# Substitutions in a minibinder against nucleoid-associated protein BN692_01168

The target is nucleoid-associated protein BN692_01168 from Sutterellaceae.

Target sequence: MRGNMGALLKQAARVQENIKRLQHELEHLEVTGSASGNLVQVTMTCKHALKSVKVDPSLLQEDVDMVEDLIFMATKDCLDQIEKITKEKMAAATAGMPLPPGMSF

Starting binder sequence: SDDEEEEAAFAAEMEVVLKFLREVAQEMPPETRRKILRYIEEFERAVREDPGQIQRWAGGFLGAVLVRIKRKTSSEELAEILRRLERRMAAAA

A model of the two together, with the target as the first chain:
Amino acid sequence: MRGNMGALLKQAARVQENIKRLQHELEHLEVTGSASGNLVQVTMTCKHALKSVKVDPSLLQEDVDMVEDLIFMATKDCLDQIEKITKEKMAAATAGMPLPPGMSF
Amino acid sequence: SDDEEEEAAFAAEMEVVLKFLREVAQEMPPETRRKILRYIEEFERAVREDPGQIQRWAGGFLGAVLVRIKRKTSSEELAEILRRLERRMAAAA
């Protein structure tokens, strides 16, 4: 295996190593989602390991429905950020490699 | 020309890669298999429309397939898939 195809296989191995490194980074990268300013904050790793949920004590005076809504919103914010970060990092595994027209991750 | 001869040789070797990736797709869960096969179809269509671009697109295409495979496999499994590809290419040479 020599020449252009050898270079292709070497490039594939480089993508595999990049994926491995990026997956390891995501396991340790923490993201905090929030709702209503900082009244509720949810922290997870980008591999969805839950680290903390923080609720401002002022919310203990509110209806349960309100607290539940804010936790939901903070969690969704956290998940949305994780999705964006993960997509950006995984796209970086193939950075600089043109894709065929119409093809995307 | 030298460029056309080089492109034809690359295309022939790429057919070995595509056949291998179809075999790997059959080892994957149905959703992953469908996505890999779709990537192959899109690559083949793009190359039919502009054959001179095959070398330019091969790396990104293969990278996209590997990222999809990784979603459903371990790092060790992905490394083994790449070793299998290398062996297949060596056997075909």

All structures and effects on binding described here are computed predictions, not measurements.

## Round 1: E13P

E13P is predicted to weaken binding greatly. In the starting design, which remains the baseline, E13 on binder helix 1 rests against target M5. With proline, no reliable binding arrangement emerges. Proline removes both a negative charge and a backbone hydrogen-bond donor, and either loss could matter.

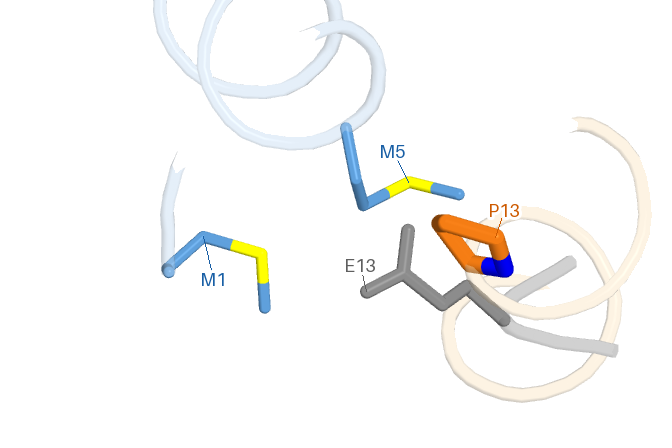
E13P overlaid on the earlier pose near target M1 and M5, with the old side chain gray, the new one orange and target residues blue. Only one of the repeated predictions is pictured each time, with dashes for its possible hydrogen bonds; the text follows the consensus of the predictions, so the two can differ.

## Round 2: E13Y

The computed outcome of E13Y is a strongly destabilized complex. Glutamate lies against target M5, whereas the tyrosine variant cannot be placed with confidence. An aromatic ring often suits a methionine neighbor, so the result suggests that this position needs something other than added nonpolar surface.

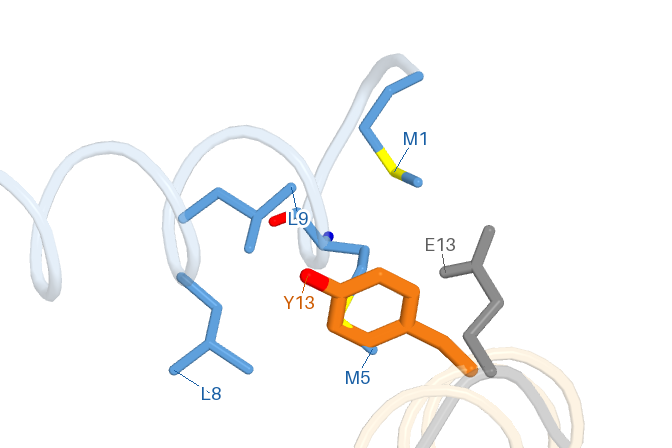
E13Y overlaid on the earlier pose, with target M1, M5, L8 and L9.

## Round 3: R45I

The modelled interface with R45I is likely on a par with the baseline's. R45, on binder helix 2, only grazes target P101, and isoleucine finds no lasting partner. Little seems to be at stake here, and arginine stays.

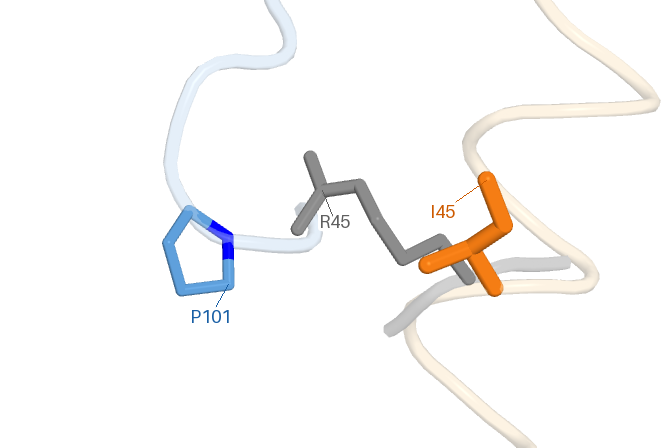
R45I beside target P101.

## Round 4: E13G

Carrying E13G, the predicted complex appears far less stable than the baseline. The side chain that meets target M5 is gone, and the binder's placement becomes uncertain. Glycine may loosen the helix, but it also shares with proline and tyrosine the lack of an acidic group.

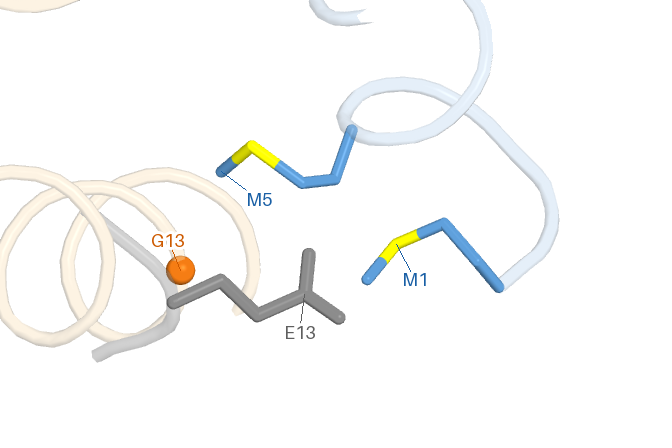
E13G overlaid on the earlier pose, with target M1 and M5.

## Round 5: F61W

F61W is expected to render the binder much less potent at binding the target. F61, on binder helix 3, presses against target M103, while the tryptophan variant has no dependable pose. The larger indole may fit poorly in a space that accommodates a phenyl ring.

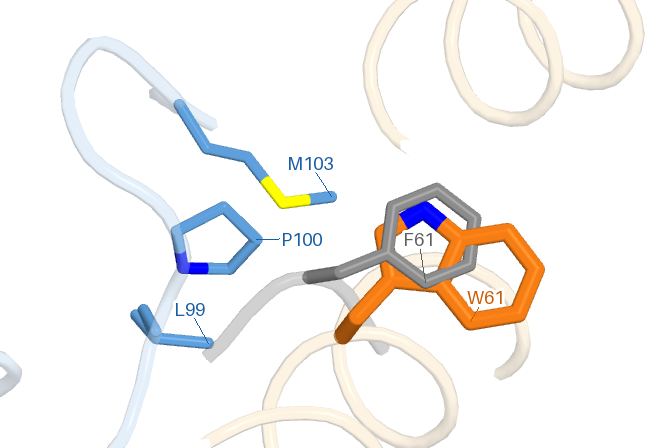
F61W with target L99, P100 and M103.

## Round 6: E13D

E13D is predicted to leave binding about unchanged and is not kept. Aspartate preserves the contact with target M5, although binder V67 loses touch with target I19. Of the four replacements, only the acidic one is tolerated. This points to a role for the negative charge, which contact with methionine does not itself explain.

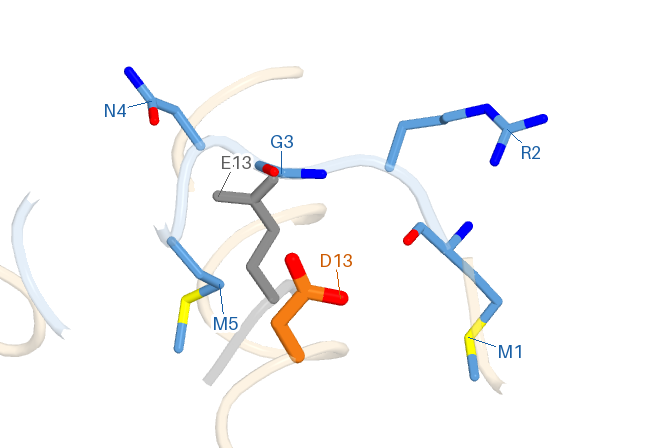
E13D with target M1, R2, G3, N4 and M5.

## Round 7: M14I

The computed outcome of M14I is an essentially unchanged complex. At this site on binder helix 1, methionine and isoleucine both merely brush target M5 and L8. Exchanging one nonpolar shape for another creates no closer packing, and methionine is retained.

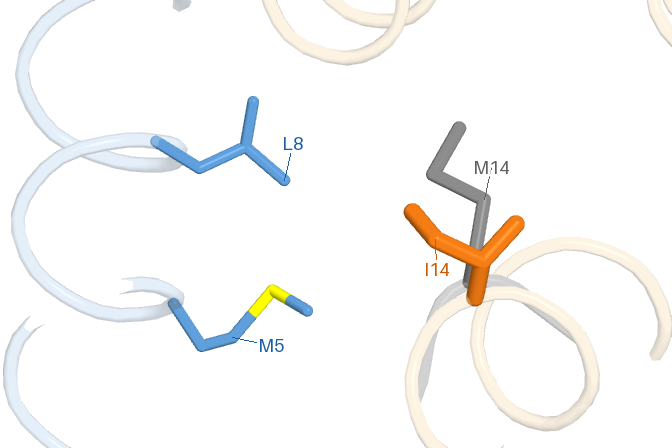
M14I near target M5 and L8.

## Round 8: W57L

The modelled interface with W57L is likely far poorer than the baseline's. W57, on binder helix 3, spans target loop residues P98, L99, P100 and P101; with leucine, the complex has no well-defined arrangement. Proline rings stack favorably on aromatic faces, and leucine probably cannot replace so broad a platform.

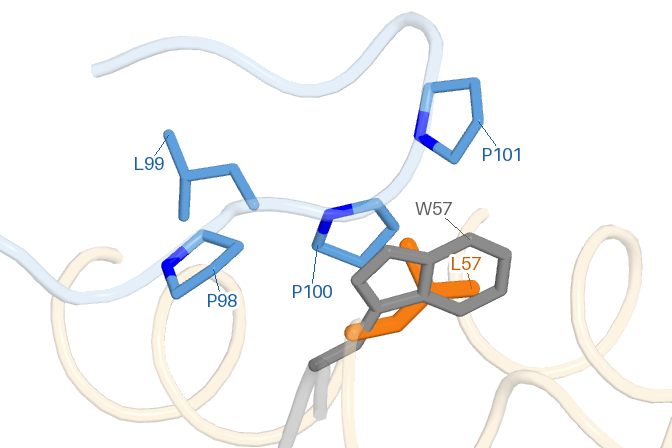
W57L overlaid on the earlier pose, with target P98, L99, P100 and P101.

## Round 9: F10I

Carrying F10I, the predicted complex appears less stable than the baseline. F10, on binder helix 1, covers target N4 and M5, but the isoleucine variant cannot be positioned reliably. The shorter, branched side chain may lack the ring's reach. The starting design is still the baseline.

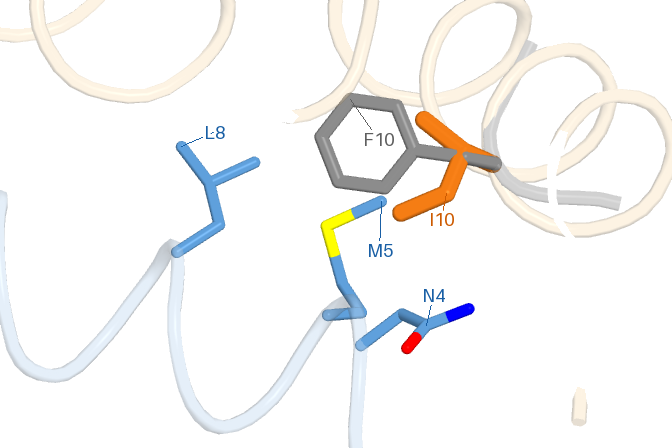
F10I with target N4, M5 and L8.

## Round 10: Y39L

Y39L is expected to make the binder more potent, and it enters the baseline. Y39, on binder helix 2, contacts target M103 and hydrogen-bonds to the backbone of target S104. Leucine keeps the packing and gives up the bond.

Elsewhere, binder F10 gains target L8, binder M14 settles against target M5, and binder L62 moves from target L8 and A12 to L9. Removing the bulky ring may let the partners seat more comfortably, outweighing the lost hydrogen bond.

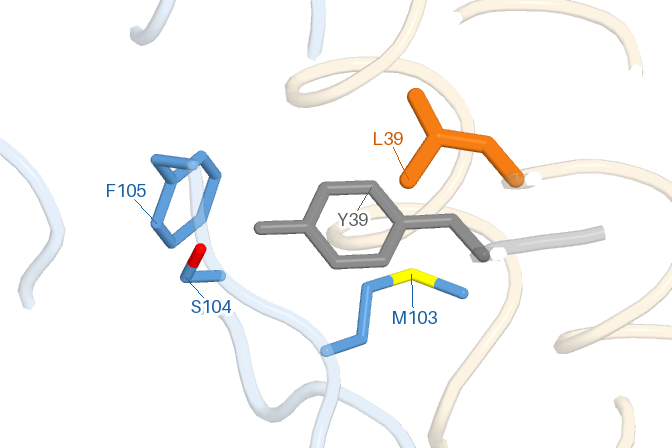
Y39L with target M103, S104 and F105.

## Round 11: A46Q

A46Q is predicted to make little difference to binding. On binder helix 2, glutamine keeps alanine's contact with target P100 and adds a hydrogen bond to the backbone of target P101, while binder E42 reaches target M103. The cost of ordering and desolvating glutamine may cancel these gains. Alanine stays.

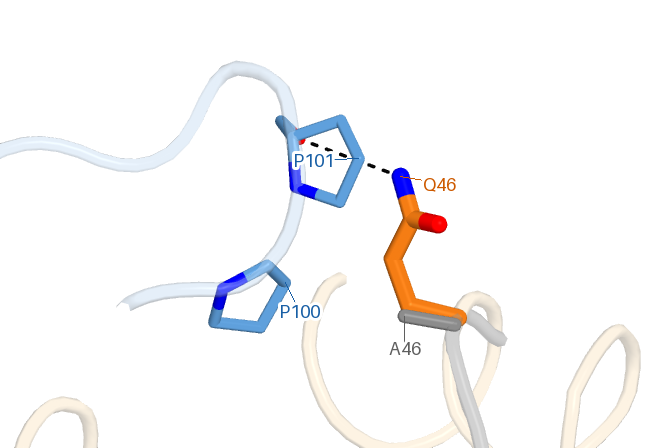
A46Q beside target P100 and P101.

## Round 12: K70G

The computed outcome of K70G is a stabilized complex, and it joins Y39L in the baseline. K70, on binder helix 3, lies against target Q16 and K20, bringing two positive charges close together. With glycine, the binder backbone hydrogen-bonds to target K20 instead. Binder W57 also gains a hydrogen bond to the backbone of target L99. Relief of repulsion is a plausible cause, though charge and bulk are removed together and cannot be separated.

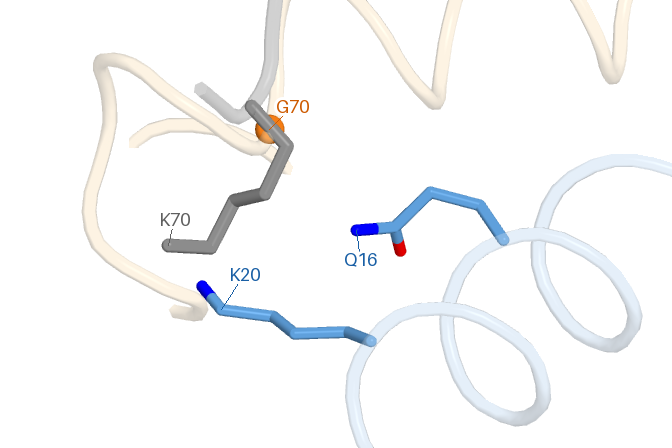
K70G with target Q16 and K20.

## Round 13: E31P

The modelled interface with E31P is likely equal to the baseline's. Neither residue at this site on binder helix 2 makes a persistent target contact, which may explain the tolerance. Binder E13 picks up target M1 without evident benefit, and the substitution is set aside.

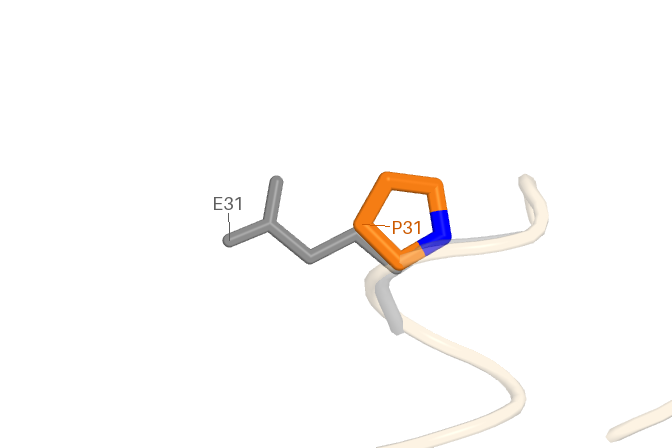
E31P, with no target residue close enough to draw.

## Round 14: R71K

Carrying R71K, the predicted complex appears as stable as the baseline. The exchange preserves a positive charge on binder helix 3, and neither side chain steadily engages the target. A contact appears between binder E13 and target R2, but the baseline stands.

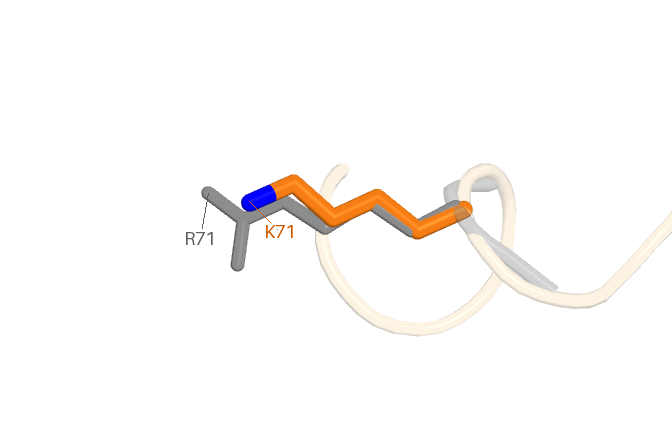
R71K, with no target residue within drawing range.

## Round 15: S75G

S75G is expected to render the binder neither more nor less potent and is not adopted. Serine and glycine alike only skim target K20 from binder helix 4, so the hydroxyl seems to contribute little.

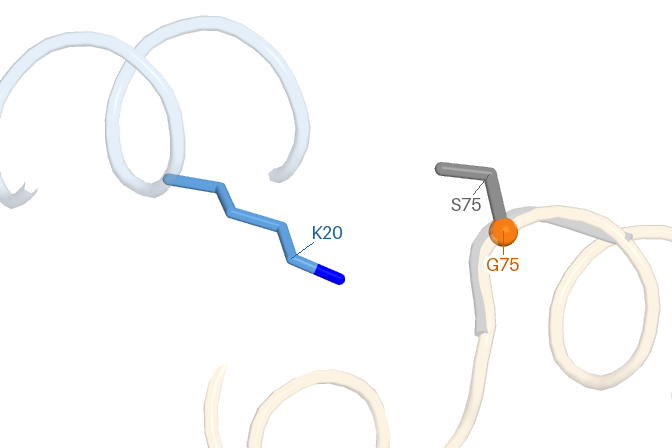
S75G near target K20.

## Round 16: E42A

E42A is predicted to leave binding much as it is. E42, on binder helix 2, has only a glancing contact with target M103, as does alanine, and binder E13 again gains target R2. The carboxylate at position 42 seems dispensable, but the substitution is not carried forward.

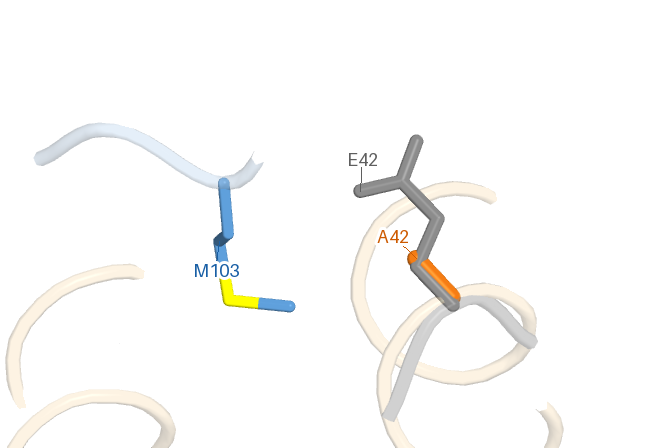
E42A near target M103.

## Round 17: L39E

The computed outcome of L39E is a complex of about unchanged stability, so leucine stays. Glutamate retains target M103 and adds F105 as the pose shifts. Binder E42 gains target M103, and binder A58 and L62 gain target L8. In exchange, binder W57 loses its hydrogen bond to target L99, and binder L66 leaves target A13 and Q16.

Since a charged residue does about as well as leucine, the benefit of Y39L probably owes more to removing tyrosine than to leucine's hydrophobicity.

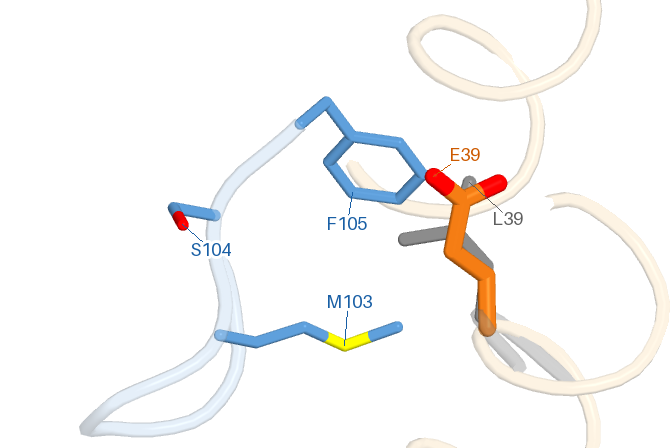
L39E with the old binder overlaid on the new pose, beside target M103, S104 and F105.

## Round 18: F61W

The modelled interface with F61W, now on the Y39L/K70G background, is likely worse than the baseline's. Tryptophan keeps the contact with target M103, but the pose shifts. Binder A58 gains target L8, and binder L62 gains target L8 and A12; binder L66 loses target A13 and Q16, and binder V67 loses target Q16. The larger ring may lever the end of helix 3 away from the target helix, consistent with the poor fit inferred in round 5.

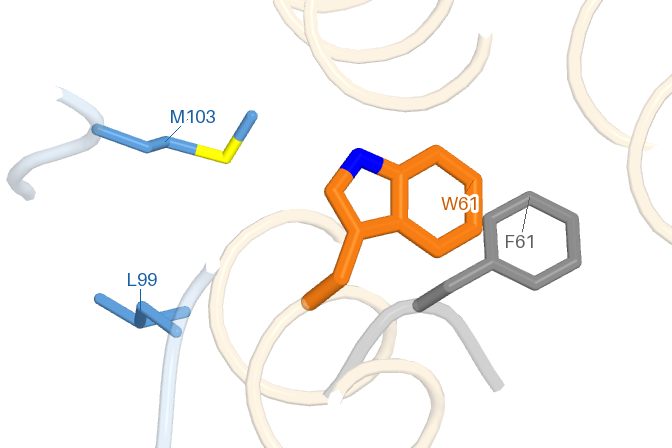
F61W with target L99 and M103.

## The final design: Y39L/K70G

The best design carries Y39L/K70G. It is predicted to bind far better than the starting design, with a confidently modelled interface.

Final binder sequence: SDDEEEEAAFAAEMEVVLKFLREVAQEMPPETRRKILRLIEEFERAVREDPGQIQRWAGGFLGAVLVRIGRKTSSEELAEILRRLERRMAAAA

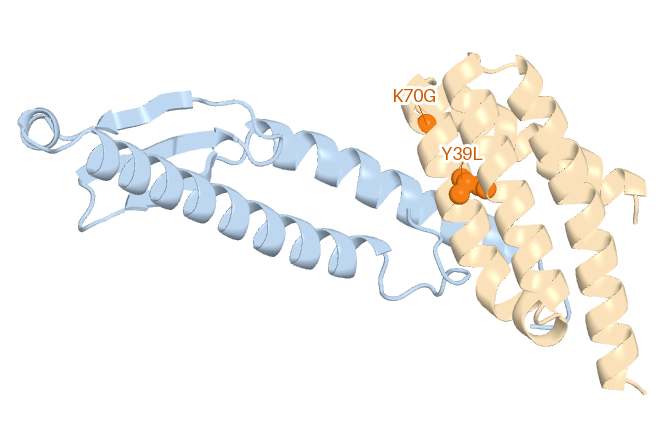
The whole final complex, with the target pale blue, the binder pale orange and the Y39L/K70G substitutions as orange spheres.

## What the predictions favor against this target

Along the target's proline-rich loop, the predictions favor aromatic residues of particular sizes. Binder W57 provides a broad face for target P98 through P101 that leucine does not replace, while binder F61 suits target M103 better than tryptophan does. At binder position 39, also facing M103, a moderately sized nonaromatic residue is preferred to tyrosine.

Near the target's amino terminus, they favor phenylalanine over isoleucine at binder position 10 and an acidic residue at position 13, where proline, tyrosine and glycine are best avoided. Binder L62, L66, V67, L78, L85 and M89 supply nonpolar packing along the target helix, though their individual importance is untested. Opposite target K20, glycine at binder position 70 offers a backbone hydrogen bond and avoids a second positive charge.

Substitutions at the fringe of the interface change predicted binding little, and even an added hydrogen bond need not help. The predicted gains appear to come from relieving bulk and like-charge repulsion while keeping the aromatic contacts of binder F10, W57 and F61 intact.